The target is a zinc-binding domain-containing protein from Spiribacter halobius, possibly just one domain of it.

Target sequence: MQPYCPLPSRQLLARRLANGKYIFGPDGLEKRCCGCEEYWPADTEFWFAVPSAADGLQSMCKACYAERYSARREVA

Starting antibody Fv, with heavy (H:) and light (L:) chains each numbered sequentially: VH: EVQLVESGGGLIQPGGSLRLSCAASGLIVSDDAMHWVRQAPGKGLEWVSVLNDAGKAYYADSVKGRFTISRNNSKNTLYLQMNSLRAEDTAIYYCARQSDDDPPSWGQGTLVTVSS VL: DIQMTQSPSSVSASVGDRVTITCRASQGIIFALAWYQQKPGKAPQLLIYAADDLDSGVPPRFSGSGSGTDFTLTITSLQPEDFASYYCQQFFNAKGHTFGGGTKVEIK

Backbone model:
Amino acid sequence: MQPYCPLPSRQLLARRLANGKYIFGPDGLEKRCCGCEEYWPADTEFWFAVPSAADGLQSMCKACYAERYSARREVA
Amino acid sequence: EVQLVESGGGLIQPGGSLRLSCAASGLIVSDDAMHWVRQAPGKGLEWVSVLNDAGKAYYADSVKGRFTISRNNSKNTLYLQMNSLRAEDTAIYYCARQSDDDPPSWGQGTLVTVSS
Amino acid sequence: DIQMTQSPSSVSASVGDRVTITCRASQGIIFALAWYQQKPGKAPQLLIYAADDLDSGVPPRFSGSGSGTDFTLTITSLQPEDFASYYCQQFFNAKGHTFGGGTKVEIK
Repeated sequence: MQPYCPLPSRQLLARRLANGKYIFGPDGLEKRCCGCEEYWPADTEFWFAVPSAADGLQSMCKACYAERYSARREVA
Repeated sequence: EVQLVESGGGLIQPGGSLRLSCAASGLIVSDDAMHWVRQAPGKGLEWVSVLNDAGKAYYADSVKGRFTISRNNSKNTLYLQMNSLRAEDTAIYYCARQSDDDPPSWGQGTLVTVSS
Repeated sequence: DIQMTQSPSSVSASVGDRVTITCRASQGIIFALAWYQQKPGKAPQLLIYAADDLDSGVPPRFSGSGSGTDFTLTITSLQPEDFASYYCQQFFNAKGHTFGGGTKVEIK
């Protein structure tokens, strides 16, 4: 499946612009990662899809998620 | 229920310093963007400062270098340290909260008077 | 820094009148605009969020419209309790939310 951008509701977009969790960057809407605090395009190229989340995206970008997952692994 | 209660206002002479507090309940101040907004007597609303949930602070040009926004997470309290106060800083100071989930919340305000 | 130009600065009107207040942003803010009502001696209270979304409990005589740079608050049948000051606020740039200069609505 091609990467896609789940659309947040108008209210969620407004609230996250207000609190800084979203910005408009040069390529459109960007979301702030709760891990690295960097902004990445708000799409499934950079974030895992989470249909139950308010914006359909994980709160942690794929890179930070991978680091956290690797750090939790036991050495086998 | 969300409550924001400002305190620490009072009468101060020009050049003085004052620290305002905003005690929060029903929310966690470190989870949200927290703002100070002021209103001079008989005048409009003026945005002063924000501390976002990542801990980054921004200021209006009129207060930059003189005011510092901060929080104490264990006390769930937002602060505004105001230094080098001027007569034009006389205002009611409100704190306000911006979150993902709720409309903005405001406190009742605390009065700061800067006068000889 | 986004400047908000609000007009008029005051208006005198009778109960039942239609009142229109406008705000213009110095750059595009899509719909990142709120309207507040403030009665004397009270904190501001949210009326409308995201340009046109009425806050819970706000009477339907209030409405908001616009996007981009030009925004309007309309009161379709002014009531005595609507005597207040009204402010727009942009929240597009999380580094600095700015307010319009305000509009005082006076009942004749």

The structures and outcomes described here come from computer predictions, and none is a laboratory measurement.

## Larger side chains in three loops

What does H:A54P/H:S99Y/L:H97W do? H:Ala54 grazes the target's Arg32 and Glu37, H:Ser99 grazes its Arg15 and Asn19, and L:His97 rests on its Ala18, hydrogen bonding to the backbone.

The result is a large predicted loss. No reliable pose emerges, so the new contacts are unknown and no single mutation can be blamed.

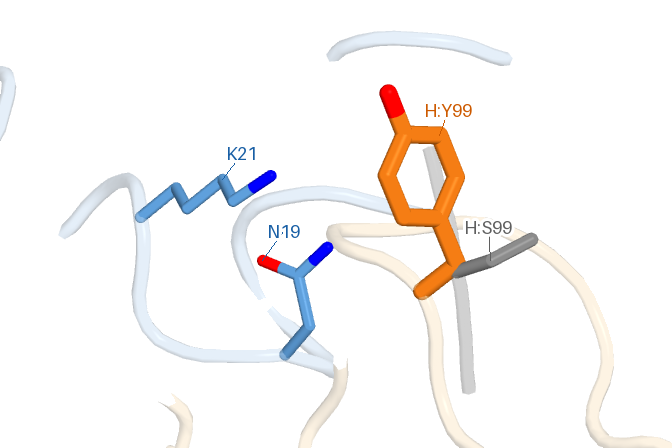
H:S99Y is overlaid on the earlier pose near Asn19 and Lys21, with the old side chain gray, the new one orange and target residues blue. Each close-up shows one of several predicted models, with close polar atoms joined by dashes; the description keeps to bonds found in a majority of the models.

## An amide in CDR-H3

H:Pro103 only brushes the target's Arg15. How does H:P103N compare?

It is predicted to strengthen binding and becomes the template, the design that later variants build on. H:Asn103 hydrogen bonds to Arg15, probably helping by offering an acceptor that proline's ring lacks.

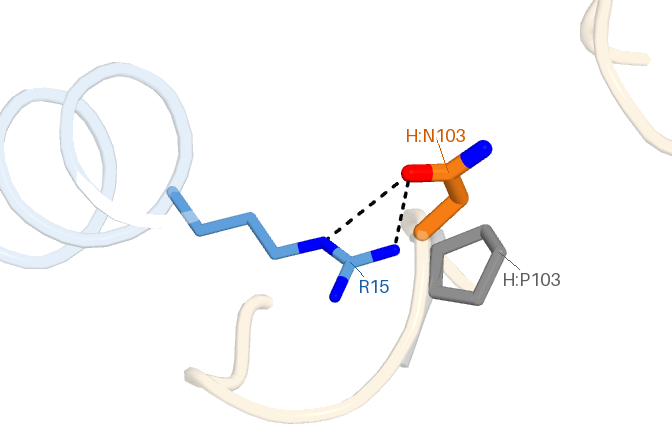
H:P103N is shown beside Arg15.

## Moving a negative charge

What happens with H:D53Y/H:A54S/H:N103D? In the template, H:Asp53 forms a salt bridge with the target's Arg32, H:Ala54 lies against Glu37, and H:Asn103 bonds to Arg15.

The calculation strongly disfavors this variant. H:Tyr53 spreads over Asn19, Gly20, Lys21 and Arg32, hydrogen bonding to the last, while H:Ser54 hardly reaches Arg32. H:Asp103 makes a salt bridge with Arg15, and H:Asp100 loses Leu12. The added contacts evidently do not ensure a better fit, though the cause is unresolved.

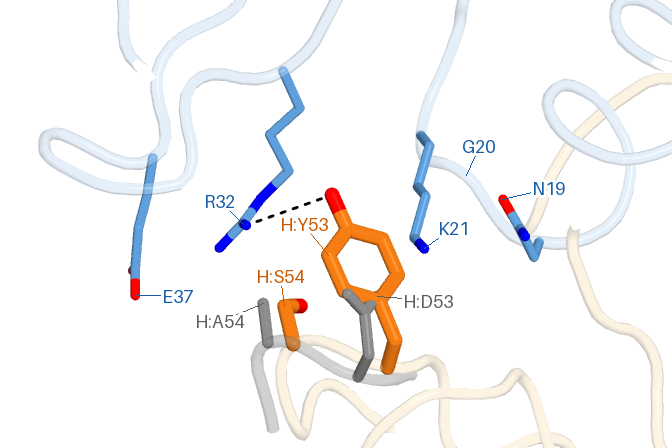
H:D53Y/H:A54S is shown with Asn19, Gly20, Lys21, Arg32 and Glu37.

## Valine, glutamate and glycine

How does H:D53V/H:D102E/L:F92G fare? H:Asp53 pairs with the target's Arg32, H:Asp102 skims Arg15, and L:Phe92 leans on Phe24.

It is expected to reduce affinity sharply. H:Val53 sits against Asn19, Gly20 and Lys21, bonding backbone to backbone with Asn19, and H:Ala54 meets Arg32. H:Glu102 remains peripheral. L:Gly92 has no lasting contact, and L:His97 loses its bond to Ala18. Giving up both aromatic packing and polar bonds may explain the drop.

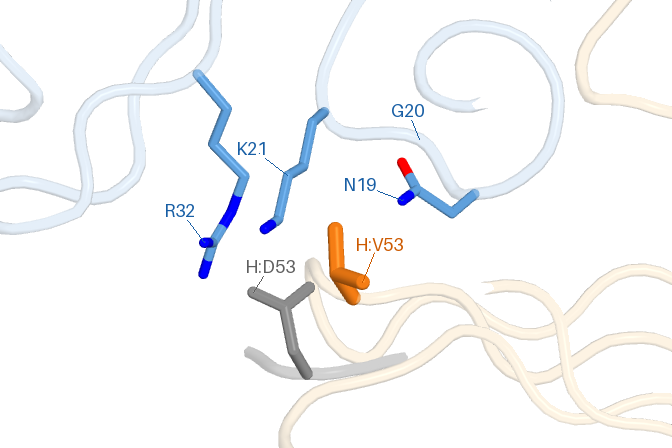
H:D53V is shown with Asn19, Gly20, Lys21 and Arg32.

## A hydroxyl in CDR-H2

What does H:A54S do alone, where alanine rests against the target's Glu37?

It is predicted to be harmless, and the template stays. Serine keeps the same contact, so the earlier loss with H:D53Y/H:A54S/H:N103D probably involves the other mutations.

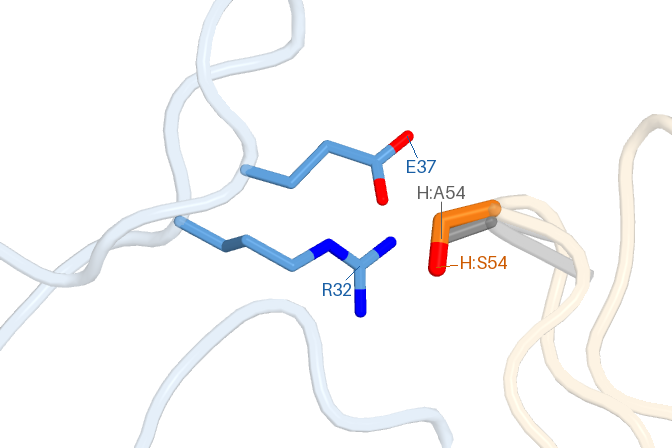
H:A54S is shown near Arg32 and Glu37.

## A more positive heavy chain

H:Asp53 pairs with the target's Arg32, H:Ser99 lies just within reach of Arg15 and Asn19, and H:Asp101 makes a backbone hydrogen bond with Arg15. What follows from H:D53Y/H:S99R/H:D101N?

Binding is predicted to weaken. H:Tyr53 contacts Gly20, Lys21 and Arg32 and hydrogen bonds to Arg32 and Asn19's backbone. H:Arg99 stays marginal, H:Asn101 loses the Arg15 bond, and L:Phe31 leaves Ala14. Removing two acids and adding a base may suit this arginine-rich surface poorly.

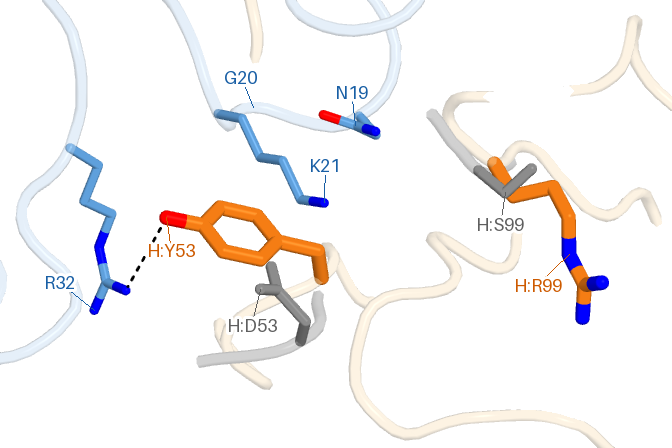
H:D53Y/H:S99R is shown with Asn19, Gly20, Lys21 and Arg32.

## A longer acid

Does H:D101E matter, given the aspartate's backbone hydrogen bond with the target's Arg15?

The calculation shows no preference. Glutamate preserves the bond and the charge, although H:Asp100 slips off Leu12. Side-chain length seems secondary here.

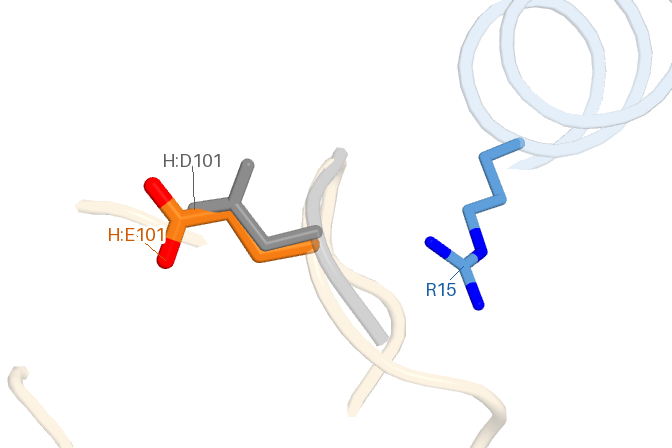
H:D101E is shown beside Arg15.

## A wider ring in CDR-L3

L:Phe92 lies against the target's Phe24. What does L:F92W change?

Affinity is expected to hold steady. Tryptophan meets the same residue, suggesting that either aromatic ring serves.

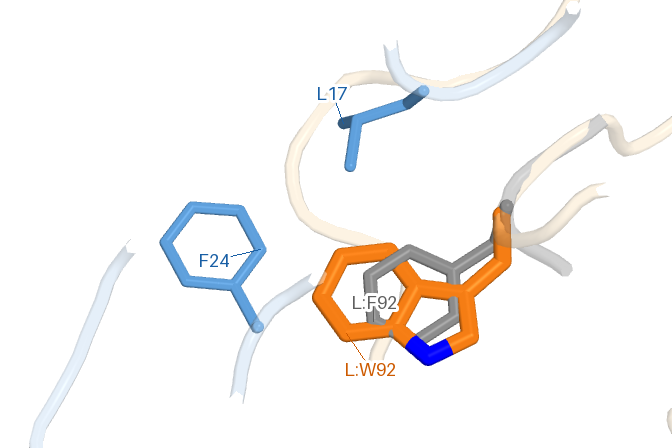
L:F92W is shown with Leu17 and Phe24.

## Methionine in CDR-L2

What is the effect of L:D52M, which replaces an aspartate salt-bridged to the target's Arg10?

Neither a gain nor a loss is predicted. Methionine lies along Arg10 while neighboring L:Asp53 takes over the salt bridge, which probably compensates.

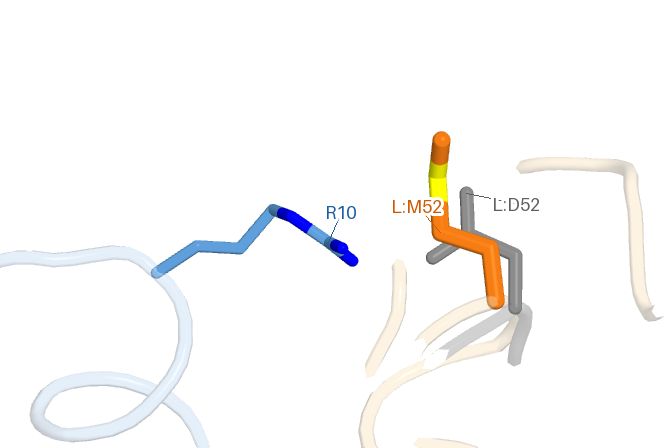
L:D52M is shown beside Arg10.

## Glycine in CDR-H3

How does the design respond to H:N103G, where asparagine hydrogen bonds to the target's Arg15?

The mutation is predicted to be harmful. Glycine makes no consistent contact, supporting the idea that asparagine's bond is useful, though extra loop flexibility could also contribute.

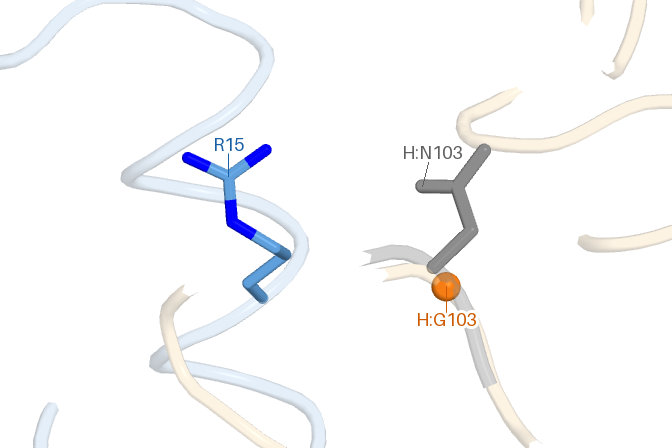
H:N103G is shown near Arg15.

## Tryptophan in CDR-L1

L:Phe31 covers Arg10, Leu13 and Ala14 on the target's helix. What about L:F31W?

This swap is predicted to be neutral. Tryptophan covers the same patch, while H:Gln98 loses contact with Ala18 and L:Asp53 loses its hydrogen bond to Gln11. The larger ring apparently fits without adding anything.

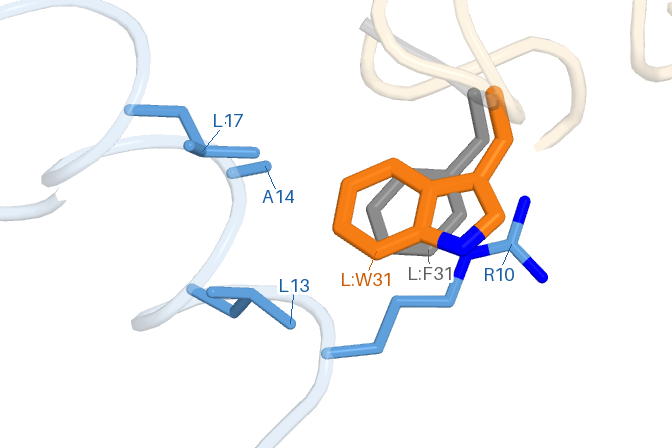
L:F31W is shown with Arg10, Leu13, Ala14 and Leu17.

## Leucine in CDR-H2

What comes of H:N52L, at a position only loosely touching the target's Asn19 and Arg32?

It brings a predicted gain and joins the template. Leucine touches those residues just as lightly, so the contacts do not explain the improvement.

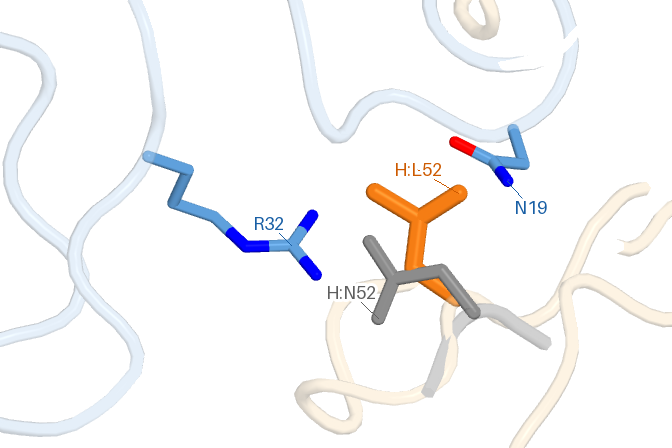
H:N52L is shown near Asn19 and Arg32.

## Serine in a new setting

With H:Leu52 in place, H:Ala54 only skims the target's Arg32 and Glu37. How does H:A54S behave now?

Predicted binding is essentially unchanged. Serine stays equally distant, probably too short to engage either residue firmly.

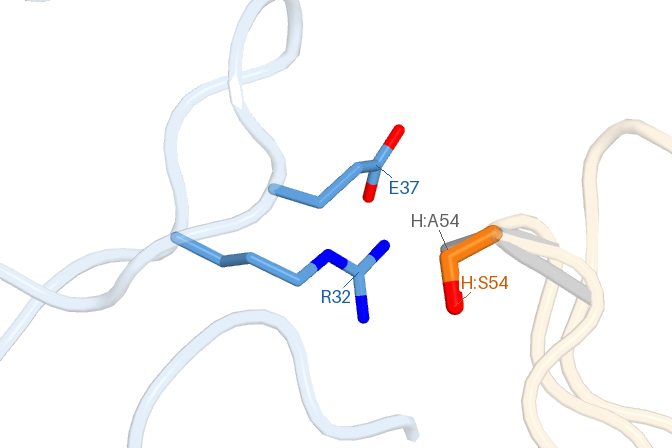
H:A54S is shown with Arg32 and Glu37.

## More reach in CDR-H2

What if H:A54Q replaces that alanine at the fringe of the target's Arg32 and Glu37?

The variant is neither favored nor disfavored by the calculation. Glutamine contacts both and hydrogen bonds to Arg32. The cost of ordering and desolvating a long polar side chain may cancel the benefit.

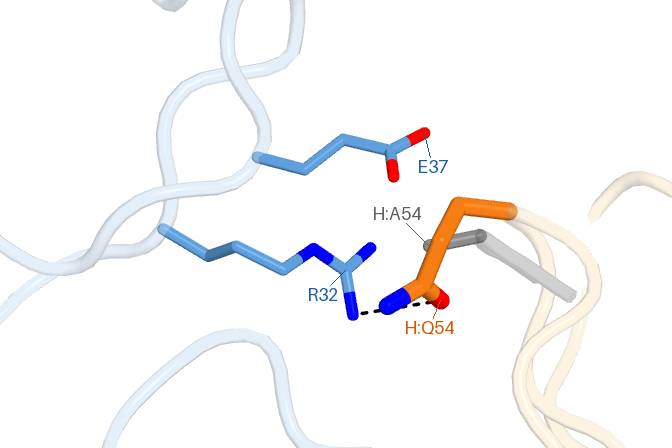
H:A54Q is shown with Arg32 and Glu37.

## A branched side chain in CDR-L1

How does L:F31I compare with the phenylalanine spanning the target's Arg10, Leu13 and Ala14?

It is predicted to be harmless but is not adopted. Isoleucine retains only Arg10, and L:His97 loses its bond to Ala18's backbone. Neither broad coverage here nor that bond seems essential.

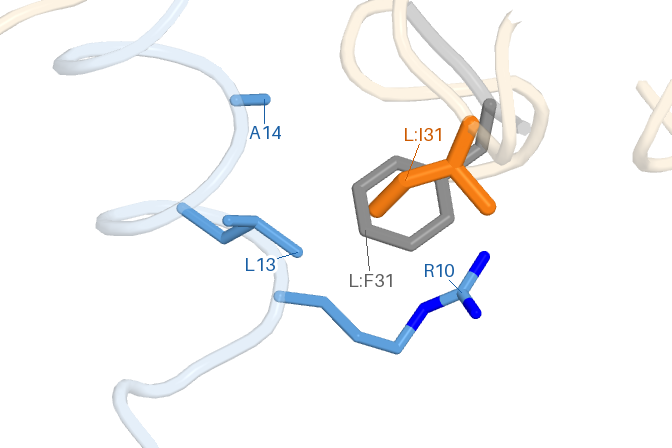
L:F31I is shown with Arg10, Leu13 and Ala14.

## An isomer of leucine

H:Leu52 makes glancing contact with the target's Asn19 and Arg32. Does H:L52I make a difference?

No real change in affinity is expected. Isoleucine is similarly peripheral, suggesting that the position accepts either hydrophobic shape.

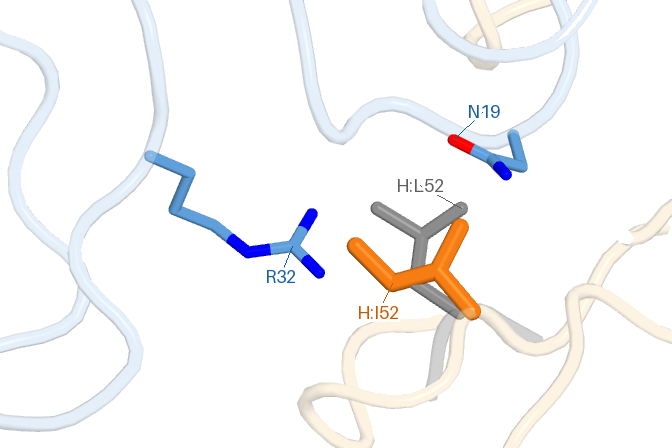
H:L52I is shown near Asn19 and Arg32.

## Two tyrosines and a shorter amide

What does H:Q98N/L:F31Y/L:A94Y do? H:Gln98 rests on the target's Ala18 and Asn19, L:Phe31 covers Arg10, Leu13 and Ala14, and L:Ala94 bonds backbone to backbone with Leu17.

The combination is expected to enhance affinity and becomes the template. H:Asn98 keeps the same partners, and L:Tyr31 retains only Arg10. L:Tyr94 trades the Leu17 bond for packing against Gly20, Ile23 and Tyr39, plus a hydrogen bond to Tyr39. That new patch is a plausible source of the gain, but no variant isolates it.

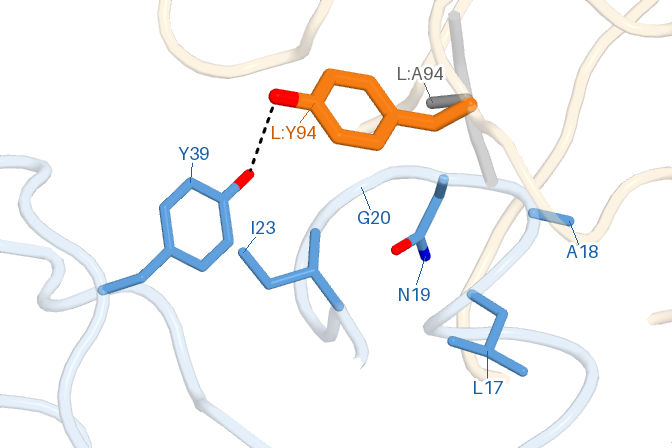
L:A94Y is shown with Leu17, Ala18, Asn19, Gly20, Ile23 and Tyr39.

## From acid to amide

What happens when H:D53Q alone replaces the aspartate salt-bridged to the target's Arg32?

The predicted effect is neutral, and the template stands. Glutamine hydrogen bonds to Arg32, so the charge appears dispensable. A lost salt bridge alone is therefore unlikely to explain the earlier variants with tyrosine or valine here.

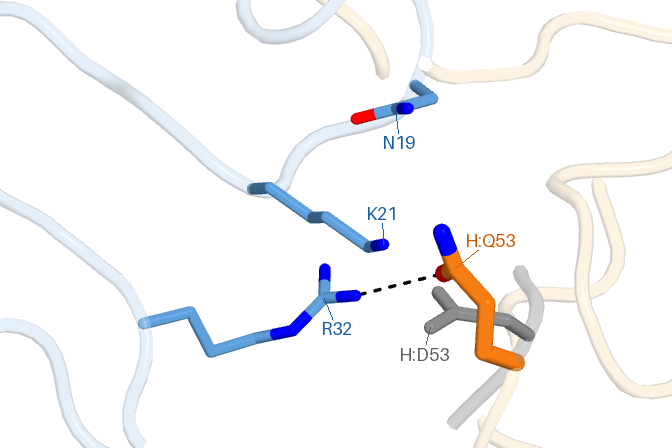
H:D53Q is shown with Asn19, Lys21 and Arg32.

## What does this target want?

The best design carries H:N52L/H:Q98N/H:P103N/L:F31Y/L:A94Y. Its interface is confidently modelled, and the calculation strongly favors it over the start.

Final sequences: VH: EVQLVESGGGLIQPGGSLRLSCAASGLIVSDDAMHWVRQAPGKGLEWVSVLLDAGKAYYADSVKGRFTISRNNSKNTLYLQMNSLRAEDTAIYYCARNSDDDNPSWGQGTLVTVSS VL: DIQMTQSPSSVSASVGDRVTITCRASQGIIYALAWYQQKPGKAPQLLIYAADDLDSGVPPRFSGSGSGTDFTLTITSLQPEDFASYYCQQFFNYKGHTFGGGTKVEIK

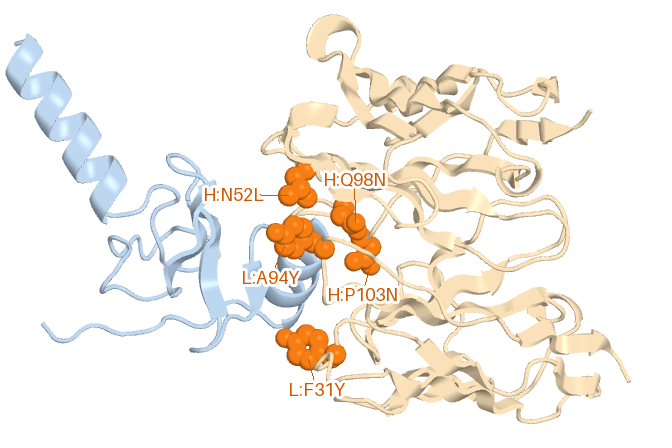
The final complex shows the target in pale blue, the binder in pale orange and the mutated side chains as orange spheres.

The predictions favor acids and hydrogen-bond acceptors facing the target's basic residues. H:Asp100, never mutated, forms salt bridges with Arg16 and Lys21 and bonds to Arg15 and Asn19. Arg15 also engages H:Asn103 and an acid of either length at H:101. Arg32 accepts aspartate or glutamine at H:53, and Arg10 can pair with either L:Asp52 or L:Asp53.

The light chain supplies aromatic packing: L:Tyr49 and L:Phe91 against the helix around Ala14, phenylalanine or tryptophan at L:92 against Phe24, and L:Tyr94 against Ile23 and Tyr39. Leucine or isoleucine is favored at H:52 for unclear reasons, while L:31 and H:54 tolerate several side chains.

The calculation disfavors glycine at H:103. Tyrosine or valine at H:53, glycine at L:92, bulky residues at H:99 and tryptophan at L:97 also call for caution, although each appears only alongside other mutations. Extra contacts alone do not guarantee a predicted gain.